Swapping residues on a nanobody against UPF0102 protein FIV46_09890: what each change does at the interface

The target is UPF0102 protein FIV46_09890 from Alphaproteobacteria, and the stretch used here may be only one domain of it: MGSRRRKKAYQKGVLAEIVAAAWLNLKGYRIRERRFKCSYGEIDLIAERGKTIIFVEVKARGTAQEAAEAIQRPQRQRISRAANWYIARHLPEADAAHFGYRFDSILLVPWRWPCHILDAWQEES
The binder is a nanobody of 124 residues, and this is the starting version: QVQLVESGGGLVQAGGSLTLSCVASGRTSSIHIMGWFRQAPGKEREFVAAINIRRGSTNYADSVKGRFTISRDDAKNTVYLQMNSLKPEETAVYYCAASRYPIINDAEDEYNYWGQGTQVTVSS

Predicted structure:
Amino acid sequence: MGSRRRKKAYQKGVLAEIVAAAWLNLKGYRIRERRFKCSYGEIDLIAERGKTIIFVEVKARGTAQEAAEAIQRPQRQRISRAANWYIARHLPEADAAHFGYRFDSILLVPWRWPCHILDAWQEES
Amino acid sequence: QVQLVESGGGLVQAGGSLTLSCVASGRTSSIHIMGWFRQAPGKEREFVAAINIRRGSTNYADSVKGRFTISRDDAKNTVYLQMNSLKPEETAVYYCAASRYPIINDAEDEYNYWGQGTQVTVSS
């Protein structure tokens, strides 16, 4: 039961990120990365629209209350480091200076439309 | 390429206040973040506060929240650290640091440029 539960949770998380990516595509974003990982942390989705790059946390929960829970400081710090690492490796310095960067969340709750929260947290720790 | 010069350090009584300044010069157009670290004798250098000089967003170490305020002068490539209610354990060399990376972080290895430091001494 525990192993099956973990496998179902993993598969559910992957499906949630696929749904979130599709939602972003419909809003005109181009997906740059899915499940980006580096030594500092990981980012569920990285997307671009115009001169804005967003780093997206996908939250799939059973209730809206659970989905709305704030991302804790240690996780926010890891995401921030991973984002800086991504920018340094995948954007020329000249381009990096001209992009805007934002941290967003996409909340997925059964029987509800995806909720895209722009600027879900600031650079604050 | 980028030079950072701190000023405003000195001796202050516990409970007192002090303002540090840091002026950036040189190729400052590539800098997104300016901030402060400190190193007490025999301790590792630790993050204090930083500001995104383009967006104005700020970040503080938990130990200084509510007592320290970081701010910027948009016209002069200068940041200030207002330190209130100072404690003796905050005696340290305070370093200005700057980053070309656009997202504030407390990891010192993400800061590309460093000042020489200014001594702050808080007497009991």
């Amino acid at each position: 039961m525990g192993s099956r539960r973990r496998k179902k949770a993993y598969q559910k998380g992957v499906l949630a990120e696929i749904v979130a990516a599709a939602w972003l595509n419909l809003k005109g974003y181009r997906i740059r990365e899915r499940r980006f990982k580096c030594s500092y942390g990981e980012i569920d989705l990285i997307a671009e629209r115009g001169k804005t790059i967003i780093f997206v946390e996908v939250k799939a929960r059973g209730t809206a209350q659970e989905a709305a829970e704030a991302i804790q400081r240690p996780q926010r710090q890891r995401i921030s480091r991973a984002a800086n690492w991504y920018i340094a490796r995948h954007l020329p310095e000249a381009d990096a200076a001209h992009f805007g960067y934002r941290f967003d969340s996409i909340l997925l709750v059964p029987w509800r439309w995806p909720c895209h929260i722009l600027d879900a947290w600031q650079e604050e720790s | 390429q980028v030079q950072l010069v701190e000023s405003g350090g000195g001796l202050v009584q516990a409970g007192g206040s002090l303002t540090l300044s840091c002026v950036a010069s040189g190729r400052t157009s590539s800098i997104h973040i300016m901030g402060w670290f400190r190193q007490a004798p025999g301790k590792e250098r630790e993050f204090v506060a930083a500001i995104n000089i383009r967006r104005g967003s700020t970040n503080y170490a938990d130990s200084v929240k509510g007592r320290f305020t970081i701010s910027r002068d948009d016209a002069k490539n200068t940041v200030y650290l207002q330190m209130n209610s100072l404690k003796p354990e905050e005696t340290a060399v305070y370093y200005c640091a700057a980053s070309r990376y656009p997202i504030i972080n407390d990891a010192e290895d993400e800061y590309n440029y460093w000042g020489q430091g200014t001594q702050v001494t808080v007497s009991s």

Numbering runs sequentially along each chain as shown, so it won't match the usual antibody schemes. Both chains have a Y101 and an F103, so I say "target" whenever I mean that side.

The site combines target helix residues (R73, S80, R81, A83, N84, I87, A88, E93, A96, A97), strand residues (F55, Y101, R102, F103) and a loop stretch from D119 to E124. It is partly greasy and partly charged, with R81 on one side and E123 on another. In the starting design, CDR3 covers the helices: I103 sits on S80, A83, N84 and target F103, P102 on I87 and target Y101, and D109 and E110 pair with R81. CDR2 handles the edge, with R54 and R55 reaching backbone on the target and S57 bonding to E123. Every structure and every binding effect below is computed from models, not measured, so read each one as a prediction.

The first mutant is N105R, in CDR3. N105 rests against the target's R81. The N105R change seems to hurt, and by a lot, in the predictions. The model finds no reliable placement for R105, so there are no new contacts to read. A likely factor is charge: the swap puts a second arginine where the old residue met R81. The baseline stays the starting design.

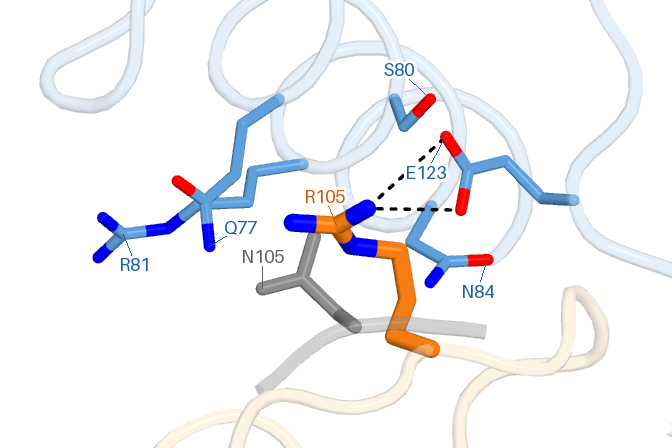
N105R, with the old side chain in gray, the new one in orange and target residues Q77, S80, R81, N84 and E123 in blue. Dashes in these pictures mark polar contacts in a single prediction; the text goes by what most predictions agree on, which may be fewer bonds.

Next is I104K, one position earlier in CDR3, where I104 lies against E123. Substitution I104K, standing against the baseline: predicted to underperform it badly. Again the new side chain has no trustworthy pose. Lysine could in principle pair with E123, so the contacts don't explain the loss. The baseline is unchanged.

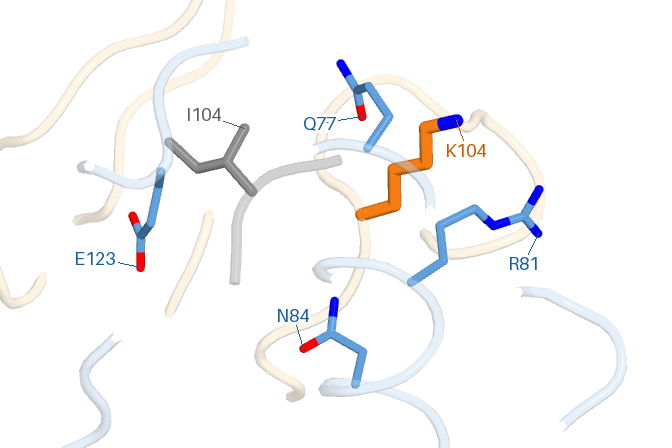
I104K laid onto the earlier design's pose, with target residues Q77, R81, N84 and E123.

Then I103F, in the middle of CDR3. I103 touches S80, A83, N84 and target F103, and its backbone bonds to N84. With I103F, the complex seems more tightly bound, by prediction. F103 keeps all of those contacts and adds F55, Y101 and R102 on the target. Elsewhere, H32 now meets target Y101, and R55 trades its salt bridge with E123 for one with D119, while S57 and I104 lose their E123 contacts. My inference is that a larger aromatic side chain covers more of this greasy patch. I103F becomes the baseline.

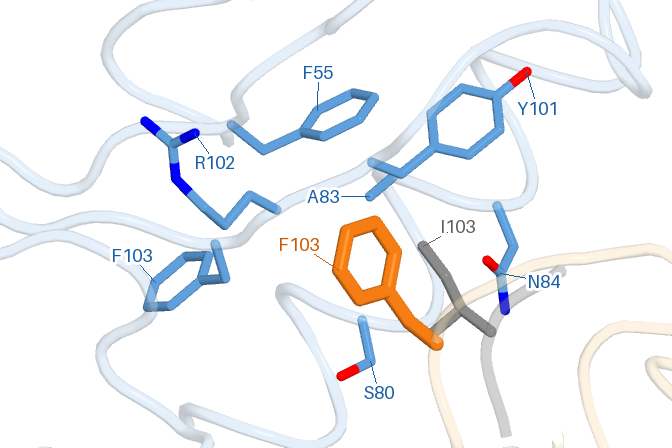
I103F, with target residues F55, S80, A83, N84, Y101, R102 and F103.

The H32M mutant is in CDR1, where H32 sits against target Y101. The H32M change seems to help, as modelled. M32 still packs against target Y101. Around it, R54 gains a hydrogen bond to the backbone of F99, S57 bonds to E123 again and D62 pairs with R73, though N59 loses its bond to R73 and binder F103 lets go of R102. Methionine is less polar than histidine, which may suit an aromatic neighbor. This swap is kept too.

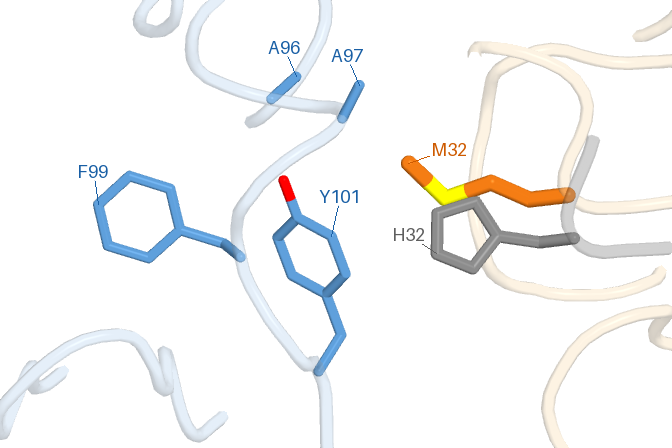
H32M, with target residues A96, A97, F99 and Y101.

Y101L is back in CDR3. The binder's Y101 packs on N84 and A88. Substitution Y101L, standing against the baseline: predicted to outperform it. L101 touches the same two residues and nothing else changes in the contacts, so they don't explain the gain. The baseline now carries L101.

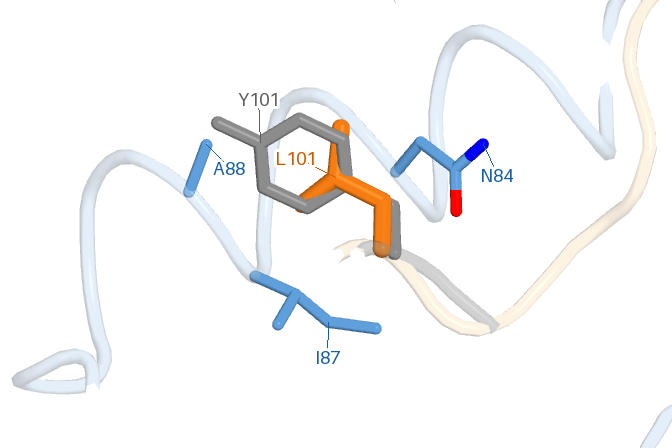
Y101L, with target residues N84, I87 and A88.

Now F103V, which trims the aromatic side chain brought in earlier. F103 currently packs on F55, A83, N84, Y101, F103 and E123 of the target, with its backbone bonded to N84. With F103V, the complex seems much more loosely bound in the predictions. V103 keeps the backbone bond but packs only on S80, N84 and target F103, and M32 and R100 also lose packing. Valine is simply smaller, so it probably leaves part of the patch uncovered. The baseline stands.

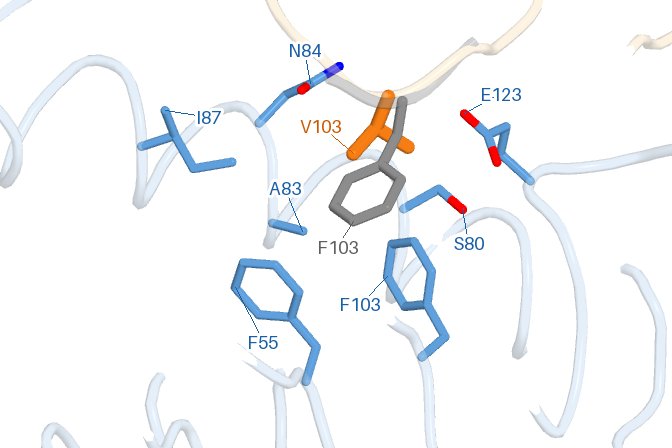
F103V, with target residues F55, S80, A83, N84, I87, F103 and E123.

P102L is right next door. P102 packs on I87 and target Y101. The P102L change seems to hurt badly, at least computationally. L102 gets no dependable pose. Leucine is greasy too, so lost greasiness can't be the reason; proline's stiffness may matter for holding the loop, but that's a guess. No change to the baseline.

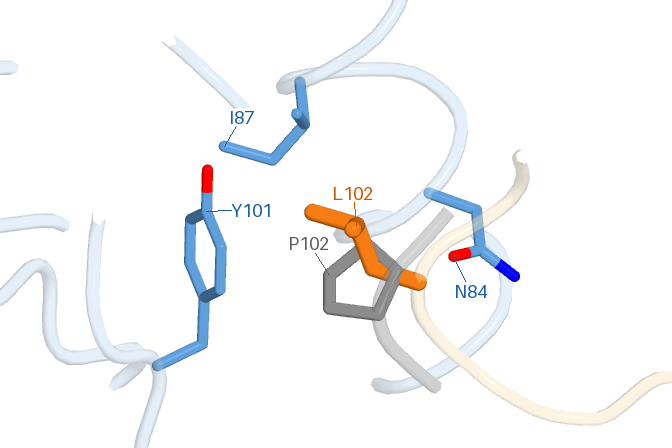
P102L, with target residues N84, I87 and Y101.

I104K comes round again, this time on the improved baseline, with I104 still packed on E123. Substitution I104K, standing against the baseline: predicted to underperform it by a wide margin. This time K104 is placed, and it both packs on E123 and forms a salt bridge with it. However, N52 loses its bond to E123 and R54 its bond to the backbone of F99. So a new charge pair doesn't appear to pay for what is lost. I104 stays.

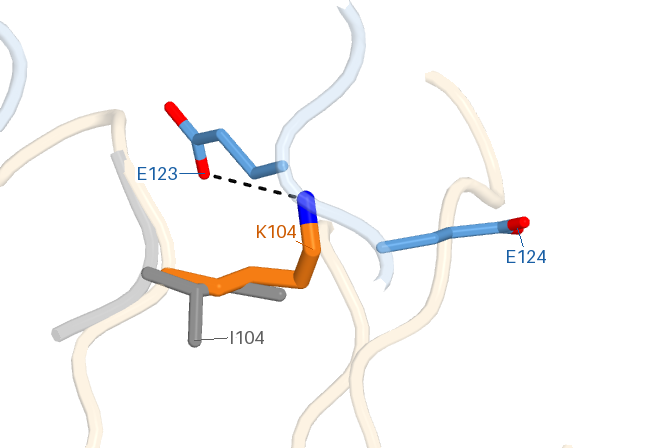
I104K on the improved baseline, with target residues E123 and E124.

R100L removes a charge at the start of this CDR3 stretch. R100 packs on E93 and forms a salt bridge with it. With R100L, the complex seems just as tightly bound, by prediction. L100 still packs on E93, without the salt bridge. That pair probably contributes little overall. The swap isn't carried forward.

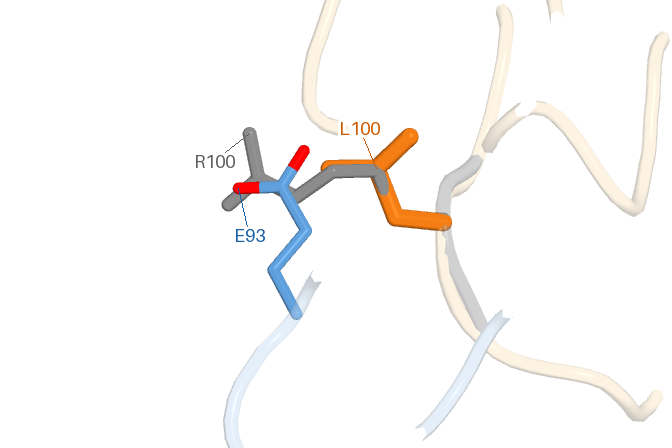
R100L, with target residue E93.

R54F moves to CDR2, where R54's side chain bonds to the backbone of A97 and F99. The R54F change seems to hurt a great deal in the model. F54 has no lasting contact with the target. Phenylalanine's side chain can't hydrogen bond, so both of those links go, which is a plausible reason. R54 remains.

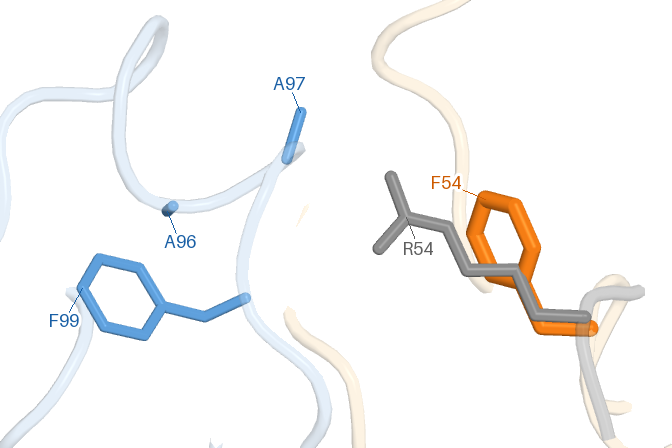
R54F, with target residues A96, A97 and F99.

L101K tests the earlier leucine, which packs on N84 and A88. Substitution L101K, standing against the baseline: predicted to match it. K101 keeps N84 and loses A88, while N105 picks up a bond to the backbone of Q77 and E110 packs on R81. Those gains may offset the loss. The baseline keeps L101.

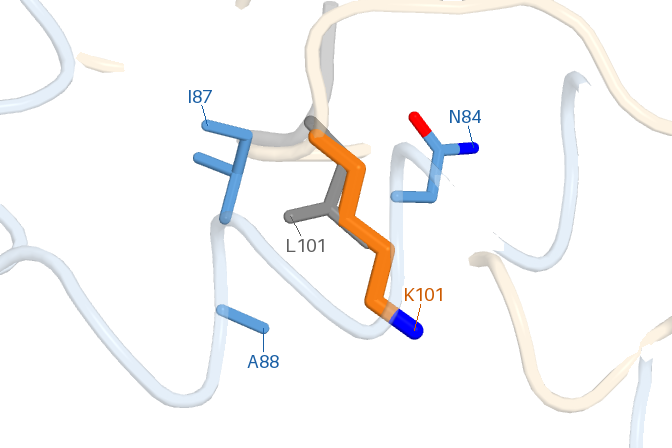
L101K, with target residues N84, I87 and A88.

The next mutant is a double in CDR2, S57N/N59S. S57 only grazes Q122 and E123, while N59 packs on E124 and bonds to its backbone. With S57N/N59S, the complex seems more tightly bound, as predicted. N57 now packs on Q122 and bonds to E123; S59 still packs on E124 but drops the backbone bond; and I104's backbone gains a bond to E123. Asparagine's longer polar side chain may reach more at 57, but the swaps came together, so neither can be credited alone. Both go into the baseline.

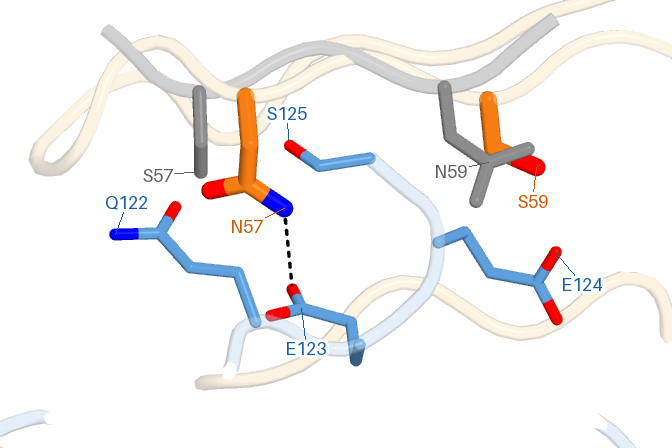
S57N/N59S, with target residues Q122, E123, E124 and S125.

N57L follows at one of those positions, where N57 packs on Q122 and bonds to E123. The N57L change seems to hurt, according to the predictions. L57 still packs on Q122 but can't bond to E123. N52's bond to E123, M32's packing on A96 and the D62 to R73 salt bridge also go. Losing polarity beside a glutamate is a fair suspect. N57 stays.

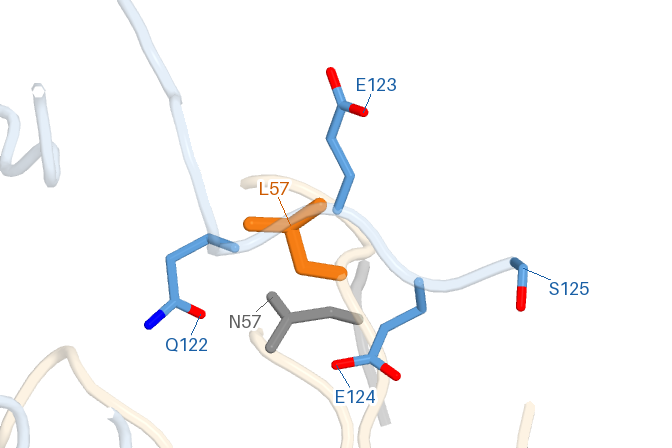
N57L, with target residues Q122, E123, E124 and S125.

I104Q tries a neutral polar side chain where I104 packs on E123 and its backbone bonds there. Substitution I104Q, standing against the baseline: predicted to underperform it heavily. Q104 still packs on E123, but the backbone bond is gone, and M32 loses A96. L101 gains I87 and E110 gains N84. As with lysine, a polar side chain seems a poor stand-in for isoleucine here. The baseline holds.

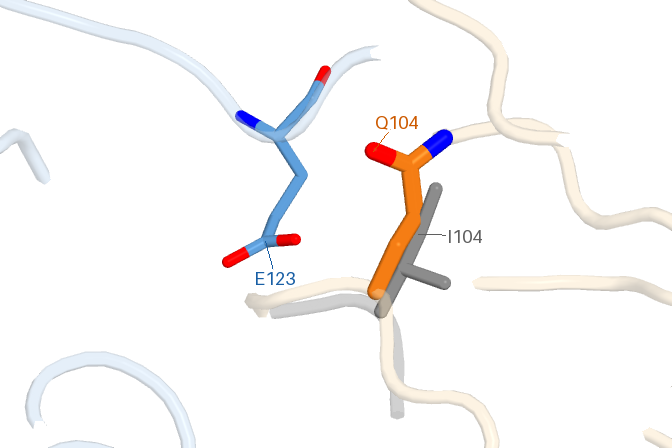
I104Q, with target residue E123.

F103Q puts a polar side chain where F103 packs on F55, A83, N84, Y101, F103 and E123 of the target. With F103Q, the complex seems far more loosely bound in the model. Q103 keeps the backbone bond to N84 but packs only on N84 and target F103, and D62 loses R73. A polar side chain probably suits this greasy patch poorly. F103 stays.

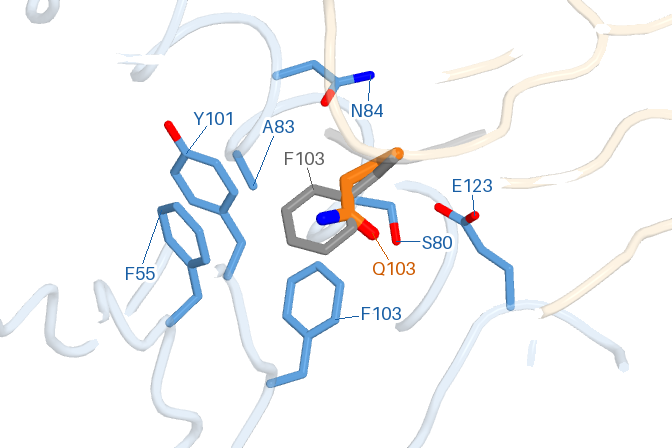
F103Q, with target residues F55, S80, A83, N84, Y101, F103 and E123.

Then a double, S29D/F103L. S29, in CDR1, just brushes A97, and F103 has the broad packing described above. The S29D/F103L change seems to hurt severely, again as a prediction. D29 makes no stable contact. L103 keeps A83, N84, Y101 and F103 on the target and gains I87, but loses F55 and E123; M32 loses A96 and target Y101, and R100 its packing on E93. Losing the aromatic ring may matter, but the pair doesn't separate the two swaps. The baseline is not replaced.

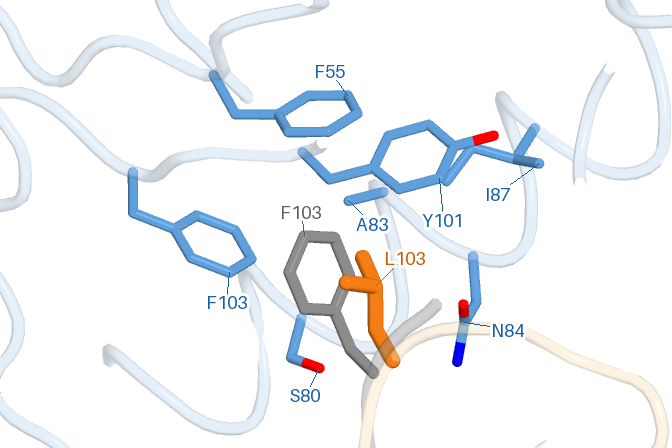
F103L from the S29D/F103L mutant, with target residues F55, S80, A83, N84, I87, Y101 and F103.

That leaves the S57N/N59S mutant as the overall best. It differs from the start by H32M, S57N, N59S, Y101L and I103F, and is predicted to bind far better than the starting design: QVQLVESGGGLVQAGGSLTLSCVASGRTSSIMIMGWFRQAPGKEREFVAAINIRRGNTSYADSVKGRFTISRDDAKNTVYLQMNSLKPEETAVYYCAASRLPFINDAEDEYNYWGQGTQVTVSS

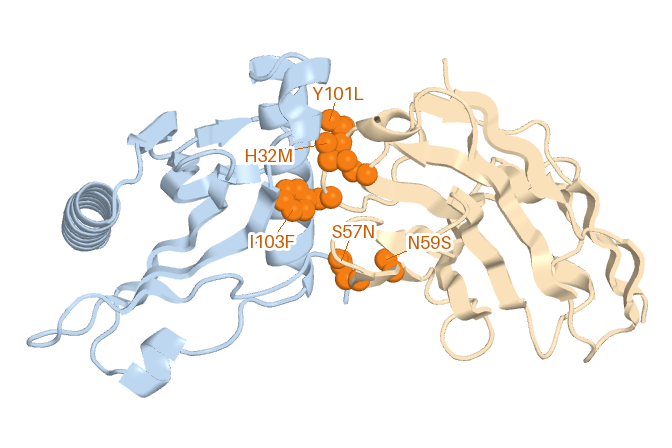
The whole final complex, target in pale blue and binder in pale orange, with the side chains that differ from the start as orange spheres.

So what does this target want? The predictions favor a large aromatic at 103, set among F55, A83, N84, Y101 and F103 of the target. Valine and glutamine both look much worse there, and leucine does too, though only alongside S29D. Keep isoleucine at 104, since lysine and glutamine both fare badly, even when lysine pairs with E123. Keep proline at 102 and arginine at 54, whose side chain holds the backbone of A97 and F99; each rests on a single failed swap. At 57, a polar side chain that can bond to E123 looks better than leucine, while the value of S59 on its own is unknown. Methionine at 32 is favored over histidine.

Positions 100 and 101 look more forgiving: losing the charge at 100, or placing lysine at 101, changes little. Avoid adding positive charge at 105, near R81. D109 and E110 already pair with R81 and were never varied, so leaving them alone is sensible rather than proven.